The binder covers a face of β-strands and their flanking loops on a DUF1579 domain-containing protein from Actinomycetes. This surface mixes exposed hydrophobic side chains with acidic and basic patches.

Target: MLFGRFVGSWHLEWTGGDQSVPTTGELHFGWVLGGRAIQDIWIVPARGQPGESQPRLAFHGSTVRFYDPTIGAWRSTWIEPINGRVRRFIGRPDGEDILLLSDEDDPQLRWRFTGIEPDSFIWRAETSHDGGTTWHFDEQMLATRTTSSAVG

Starting binder: GKKKKDSDSSSDKKTKALRKFLREYIEFLEKKIASYRRQRRRLEAQLKRREKKGNDDSNKESIEIIETAIKQLPSYIRAAEKQKRKMKKMLANL

A model of the two together, with the target as the first chain:
Amino acid sequence: MLFGRFVGSWHLEWTGGDQSVPTTGELHFGWVLGGRAIQDIWIVPARGQPGESQPRLAFHGSTVRFYDPTIGAWRSTWIEPINGRVRRFIGRPDGEDILLLSDEDDPQLRWRFTGIEPDSFIWRAETSHDGGTTWHFDEQMLATRTTSSAVG
Amino acid sequence: GKKKKDSDSSSDKKTKALRKFLREYIEFLEKKIASYRRQRRRLEAQLKRREKKGNDDSNKESIEIIETAIKQLPSYIRAAEKQKRKMKKMLANL
Repeated sequence: MLFGRFVGSWHLEWTGGDQSVPTTGELHFGWVLGGRAIQDIWIVPARGQPGESQPRLAFHGSTVRFYDPTIGAWRSTWIEPINGRVRRFIGRPDGEDILLLSDEDDPQLRWRFTGIEPDSFIWRAETSHDGGTTWHFDEQMLATRTTSSAVG
Repeated sequence: GKKKKDSDSSSDKKTKALRKFLREYIEFLEKKIASYRRQRRRLEAQLKRREKKGNDDSNKESIEIIETAIKQLPSYIRAAEKQKRKMKKMLANL
């Protein structure tokens, strides 16, 4: 279960574009569709944070992922209505990492989960303008598991 | 009278609300700093493990990403500590 290890809730630190100070976010993974798929929900900035009187969402979206044995890989669809995004990826293990590639987008997208531990990981998004020959930084999430998700 | 006018009760209520937000924000910043320090330690440990595994392309790219995060975390810690000092100063002056 490539993505099942992420089930639970996570604290995020998001940086995108030329942003040098991270923004707090939250991430939740759970099984859906009778255990046939895993869903995540990404929220930036995090809800209900003290000192944020009017949180204007940068994004609030969901991914649904399932393994497709006909291609030997995971199909992954990101839906994010604040920015009007629908993004489709093919996901595969890549060493200790998880790599997600989208050929349907221009520029082409690559998302990676790396630094994976039971309670922490890095997520990185990159773009390519040359068919996947070179990749340029787009966004990063530093993720740490919340303790409430481990003890119910 | 001895008690401030009831119109001043609204000002006292605003001050108490601001004090509450500042204490909560300080606590949030403390948790954020602790989380950054913990993640730095975990990433440093993973970096050591990955450096022992050799240099396939996937491992090499992951090492670069992990090293970048380790280098960023001190500045995130310093920014959060600076903001915490500002909030503590504001709280002390209420």

This 94-residue minibinder meets the target with two helices. Every structure and binding effect here is computed by a prediction model, not measured. Each round mutates the parent, the best binder so far.

What happens with E to D at position 61 and I to E at position 66?

Result: The variant comes out far behind in the prediction, with no reliable placement. In the parent's second helix, E61 forms salt bridges with target R110 and R112, and I66 rests on target G115. Aspartate may fall short of the arginines, while glutamate may bury a charge.

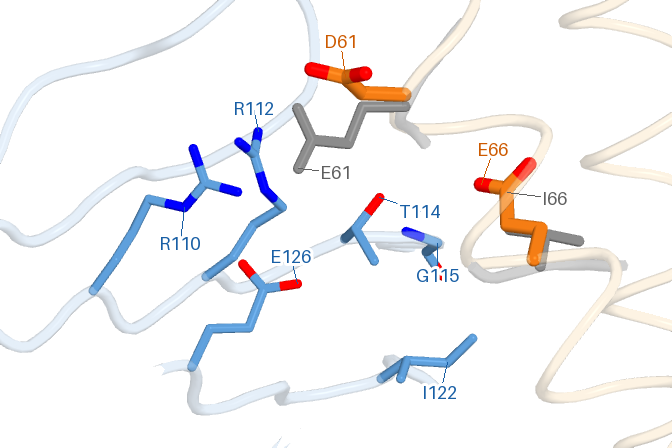
E to D at position 61 and I to E at position 66 on the parent's pose, with old side chains gray, new ones orange and target residues, including R110, R112 and G115, blue. Here and below, any dashes link polar atoms that lie close in one sampled model; the discussion ignores those that don't recur across predictions.

How about I to E at position 65 with Q to L at position 72?

Result: The predicted effect is strongly negative, and the pose is uncertain. Binder I65 had packed against target T114, I122 and R124, a greasy contact that glutamate probably serves poorly. Leucine also cannot keep Q72's hydrogen bond to target Q140.

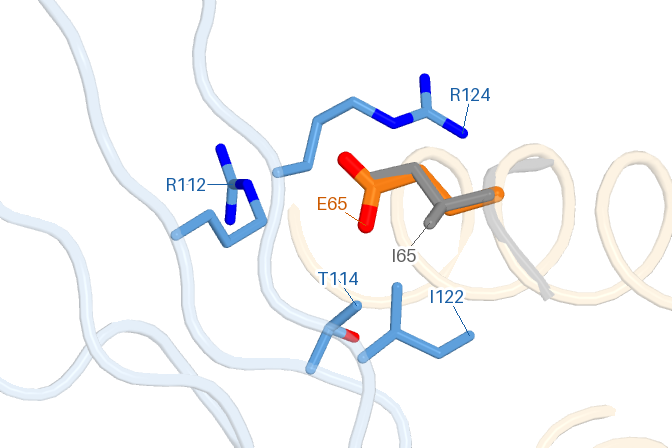
I to E at position 65 on the parent's pose, near target T114, I122 and R124.

What follows from S to A at position 58, A to P at position 69 and L to I at position 73?

Result: This is expected to be a weaker binder. Position 58 loses its hydrogen bond to the backbone of target D94, and position 73 leaves target L142. P69 packs on target I122 and L142 more than alanine did, but proline may distort the helix.

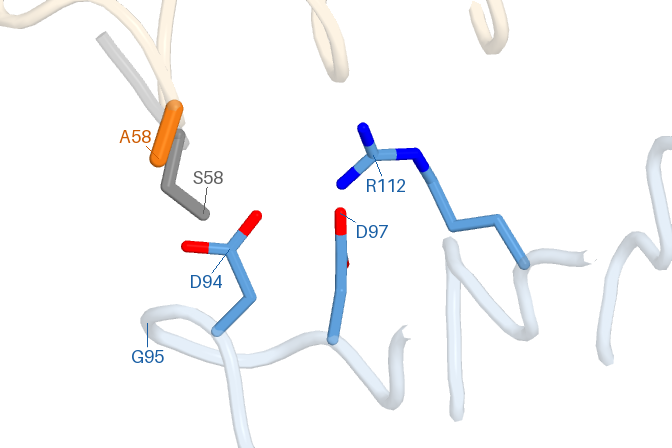
S to A at position 58, beside target D94.

Suppose we make Y to S at position 36, R to V at position 50 and Q to D at position 72?

Result: The design falls far behind in the prediction and finds no dependable pose. In the first helix, Y36 had packed on and hydrogen-bonded to target E13, while R50 paired with target E96 and D97. Serine lacks the reach and valine the charge; D72 may also miss target Q140.

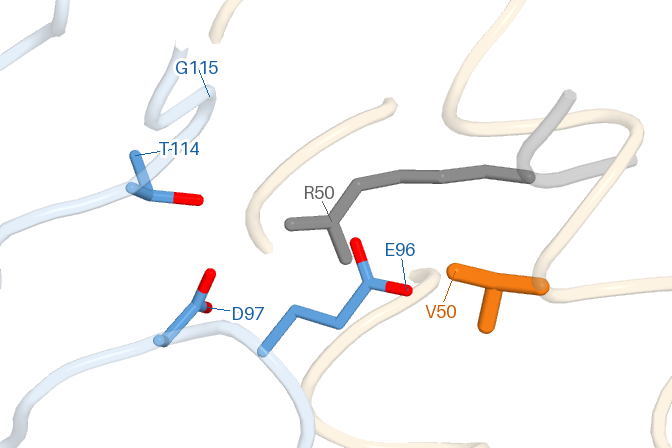
R to V at position 50, near target E96 and D97.

What about E to W at position 61 and S to D at position 62?

Result: A much weaker binder is expected, with its position unresolved. Tryptophan cannot form salt bridges with target R110 and R112. Binder S62 had hydrogen-bonded to target D97 and T114, so aspartate there could repel D97.

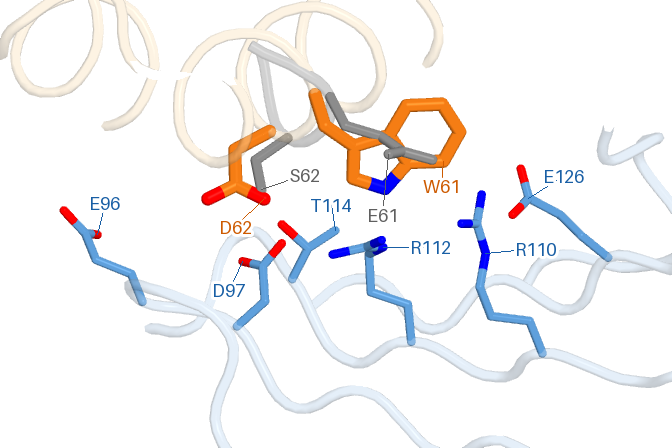
E to W at position 61 and S to D at position 62 on the parent's pose, near target D97, R110 and R112.

How do R to S at position 50 and Q to L at position 72 fare?

Result: They come out far behind in the prediction, without a trustworthy pose. The binder gives up a positive charge facing target E96 and D97, and its hydrogen-bond partner for target Q140. Either loss could be responsible.

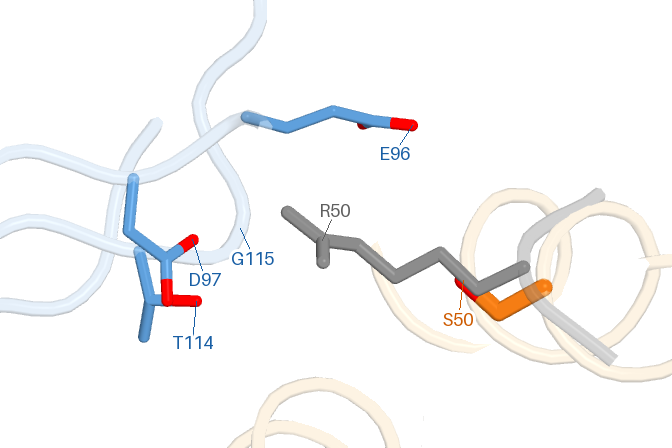
R to S at position 50 on the parent's pose, near target E96 and D97.

What do S to K at position 62 and I to V at position 65 do?

Result: The predicted effect is sharply negative, and docking is uncertain. Lysine might complement target D97, but may be too long for serine's space near target R112. Valine offers less surface to target T114, I122 and R124.

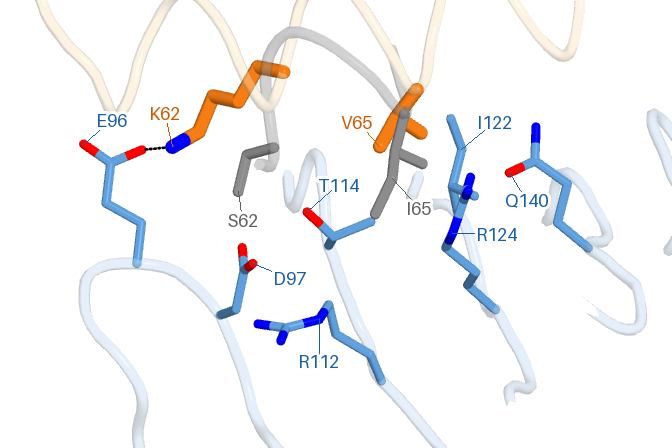
S to K at position 62 and I to V at position 65, near target D97, T114 and I122.

And S to D at position 58 with I to E at position 65?

Result: Expect a far weaker binder, one the model cannot place reliably. Aspartate brings negative charge toward target D94, where serine had bonded to the backbone. Glutamate again replaces the hydrophobic contact with target I122, making position 65 a recurring suspect.

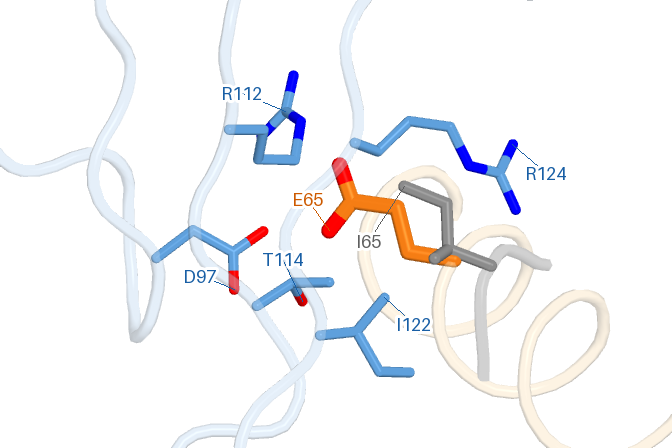
I to E at position 65 on the parent's pose, near target T114, I122 and R124.

Where do Y to Q at position 36 and I to L at position 66 lead?

Result: The variant comes out behind in the prediction. Q36 only grazes target E13, losing tyrosine's packing and hydrogen bond, and L66 leaves target G115 to brush I122. Binder L29 and K32 gain contact with target P22 as Y76 loses it, suggesting a shifted fit.

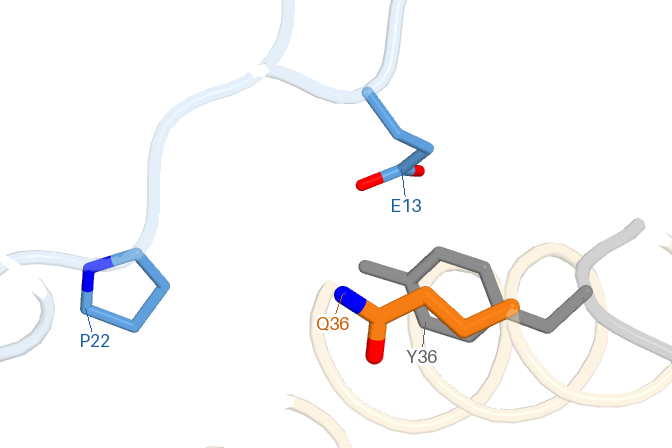
Y to Q at position 36, near target E13 and P22.

What if we combine S to K at position 62, L to Y at position 73 and Y to F at position 76?

Result: The predicted effect is heavily negative, and no convincing pose emerges. Lysine may again crowd position 62. Binder L73 and Y76 had shared target L142, with Y76 also on P22, so a bulkier residue 73 could upset that packing.

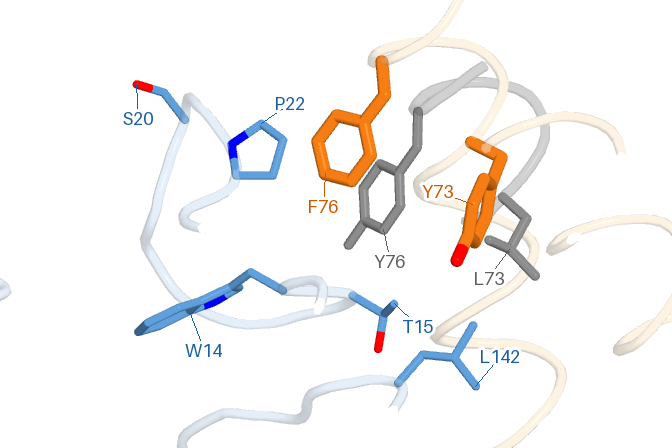
L to Y at position 73 and Y to F at position 76, near target P22 and L142.

How does the binder take Y to H at position 36 and R to N at position 50?

Result: It lands far behind in the prediction, with a doubtful pose. Histidine may not reach target E13 as tyrosine did, and neutral asparagine cannot replace the salt bridges to target E96 and D97.

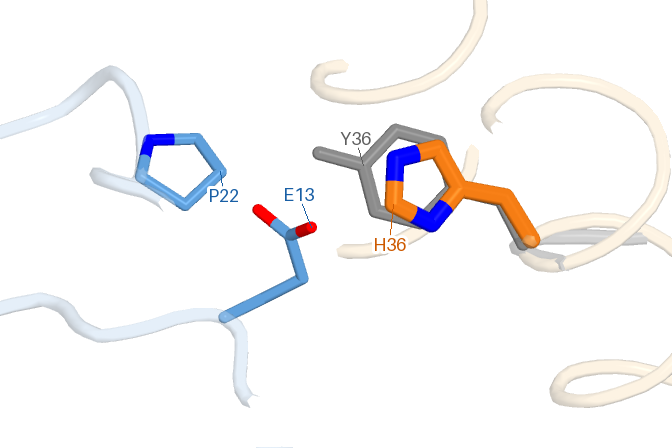
Y to H at position 36 on the parent's pose, near target E13 and P22.

What comes of Q to N at position 46 and T to E at position 68?

Result: This variant comes out ahead in the prediction and becomes the parent. Binder T68 scarcely met target R124, whereas E68 forms a salt bridge with it, a plausible source of the gain. Q46 had hydrogen-bonded to target E117 and the I116 backbone; the shorter N46 bonds to the G115 backbone and packs on E117.

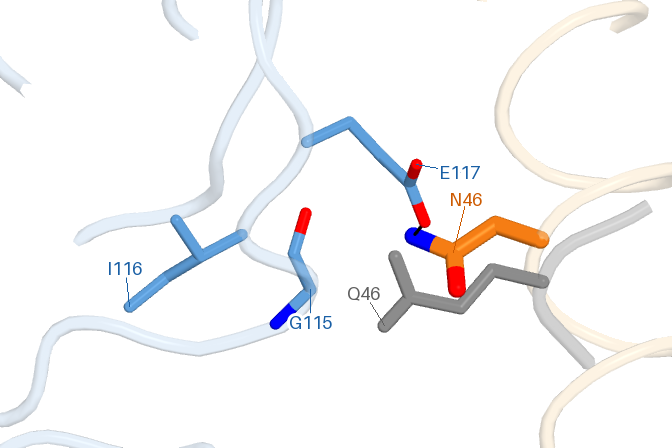
Q to N at position 46, beside target G115, I116 and E117.

What about F to Y at position 21, A to V at position 69 and Y to W at position 76?

Result: A stronger binder is expected, and all three mutations carry forward. Y21 hydrogen-bonds to the backbone of target G51, where phenylalanine only packed. V69 rests on target I122, which alanine hardly reached, and W76 covers target L142 as well as P22. Fuller hydrophobic packing may help, though the credit cannot be divided.

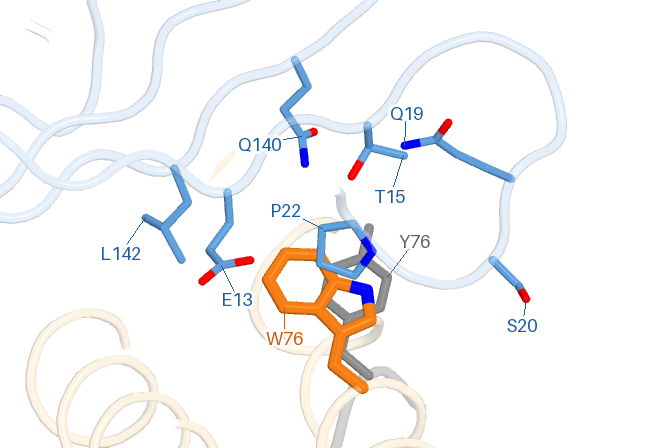
Y to W at position 76, near target T15, P22 and L142.

What changes with S to I at position 35 and R to K at position 50?

Result: The predicted effect is positive, giving a new parent. Binder S35 had no stable partner by this stage, whereas I35 packs on target H11. K50 gives up contact with target G115 but keeps the salt bridge to E96, suggesting that charge matters more here than arginine's shape.

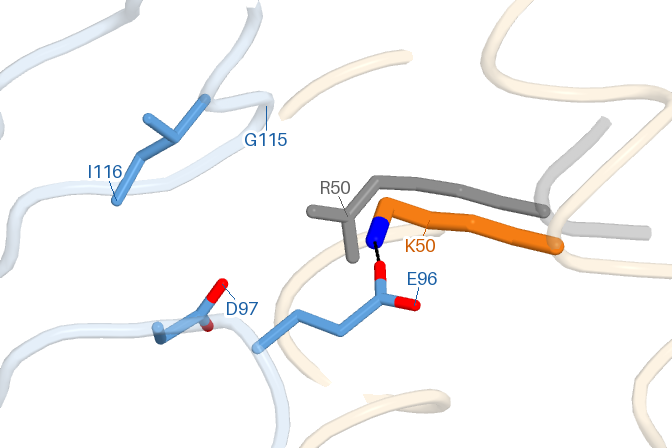
R to K at position 50, near target E96 and D97.

How about N to P at position 46 and S to A at position 62?

Result: The variant comes out about level in the prediction, so the parent stays. P46 trades a hydrogen bond to target E117 for packing on G115 and E117, and A62 loses the hydrogen bond to target T114. Binder R49 takes over target E96 from K50 and K53, perhaps compensating.

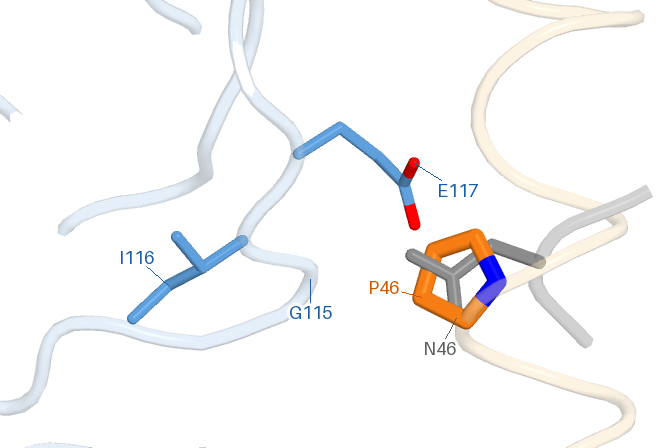
N to P at position 46, beside target G115 and E117.

The best design comes from round 14 and is expected to be a much stronger binder than the start, with a confidently modelled interface. It carries Y21, I35, N46, K50, E68, V69 and W76.

Final binder: GKKKKDSDSSSDKKTKALRKYLREYIEFLEKKIAIYRRQRRRLEANLKRKEKKGNDDSNKESIEIIEEVIKQLPSWIRAAEKQKRKMKKMLANL

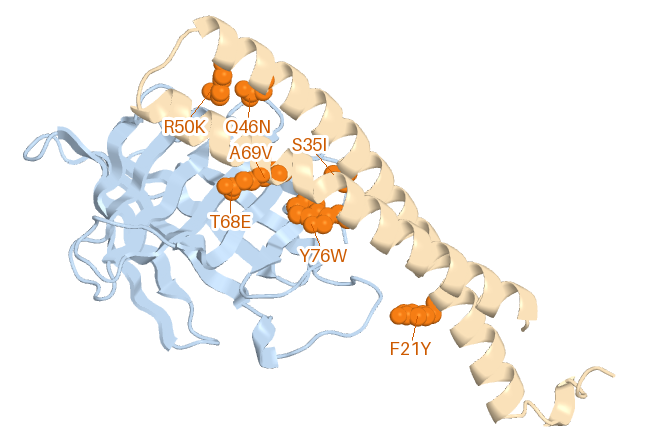
The final complex, with the target pale blue, the binder pale orange and side chains that differ from the start as orange spheres.

So what does this target want? Since mutations came in groups, each preference is an inference. The predictions favor a hydrophobic center, with binder L43, I65 and V69 on target I122, and I35 on target H11. They favor aromatics nearby: binder Y21, Y25 and F28 around target P50, Y36 at target E13, and W76 on target P22.

Complementary charges complete the interface. Lysine or arginine at binder position 50 suits target E96, and glutamates at 61 and 68 suit target R110 and R124. Position 62 appears to need a small, neutral residue, while 46 seems more tolerant.

The predictions argue against removing the charge at 50, replacing Y36 with smaller polar residues, altering E61 or Q72, putting charge at 62, or making I65 smaller or acidic.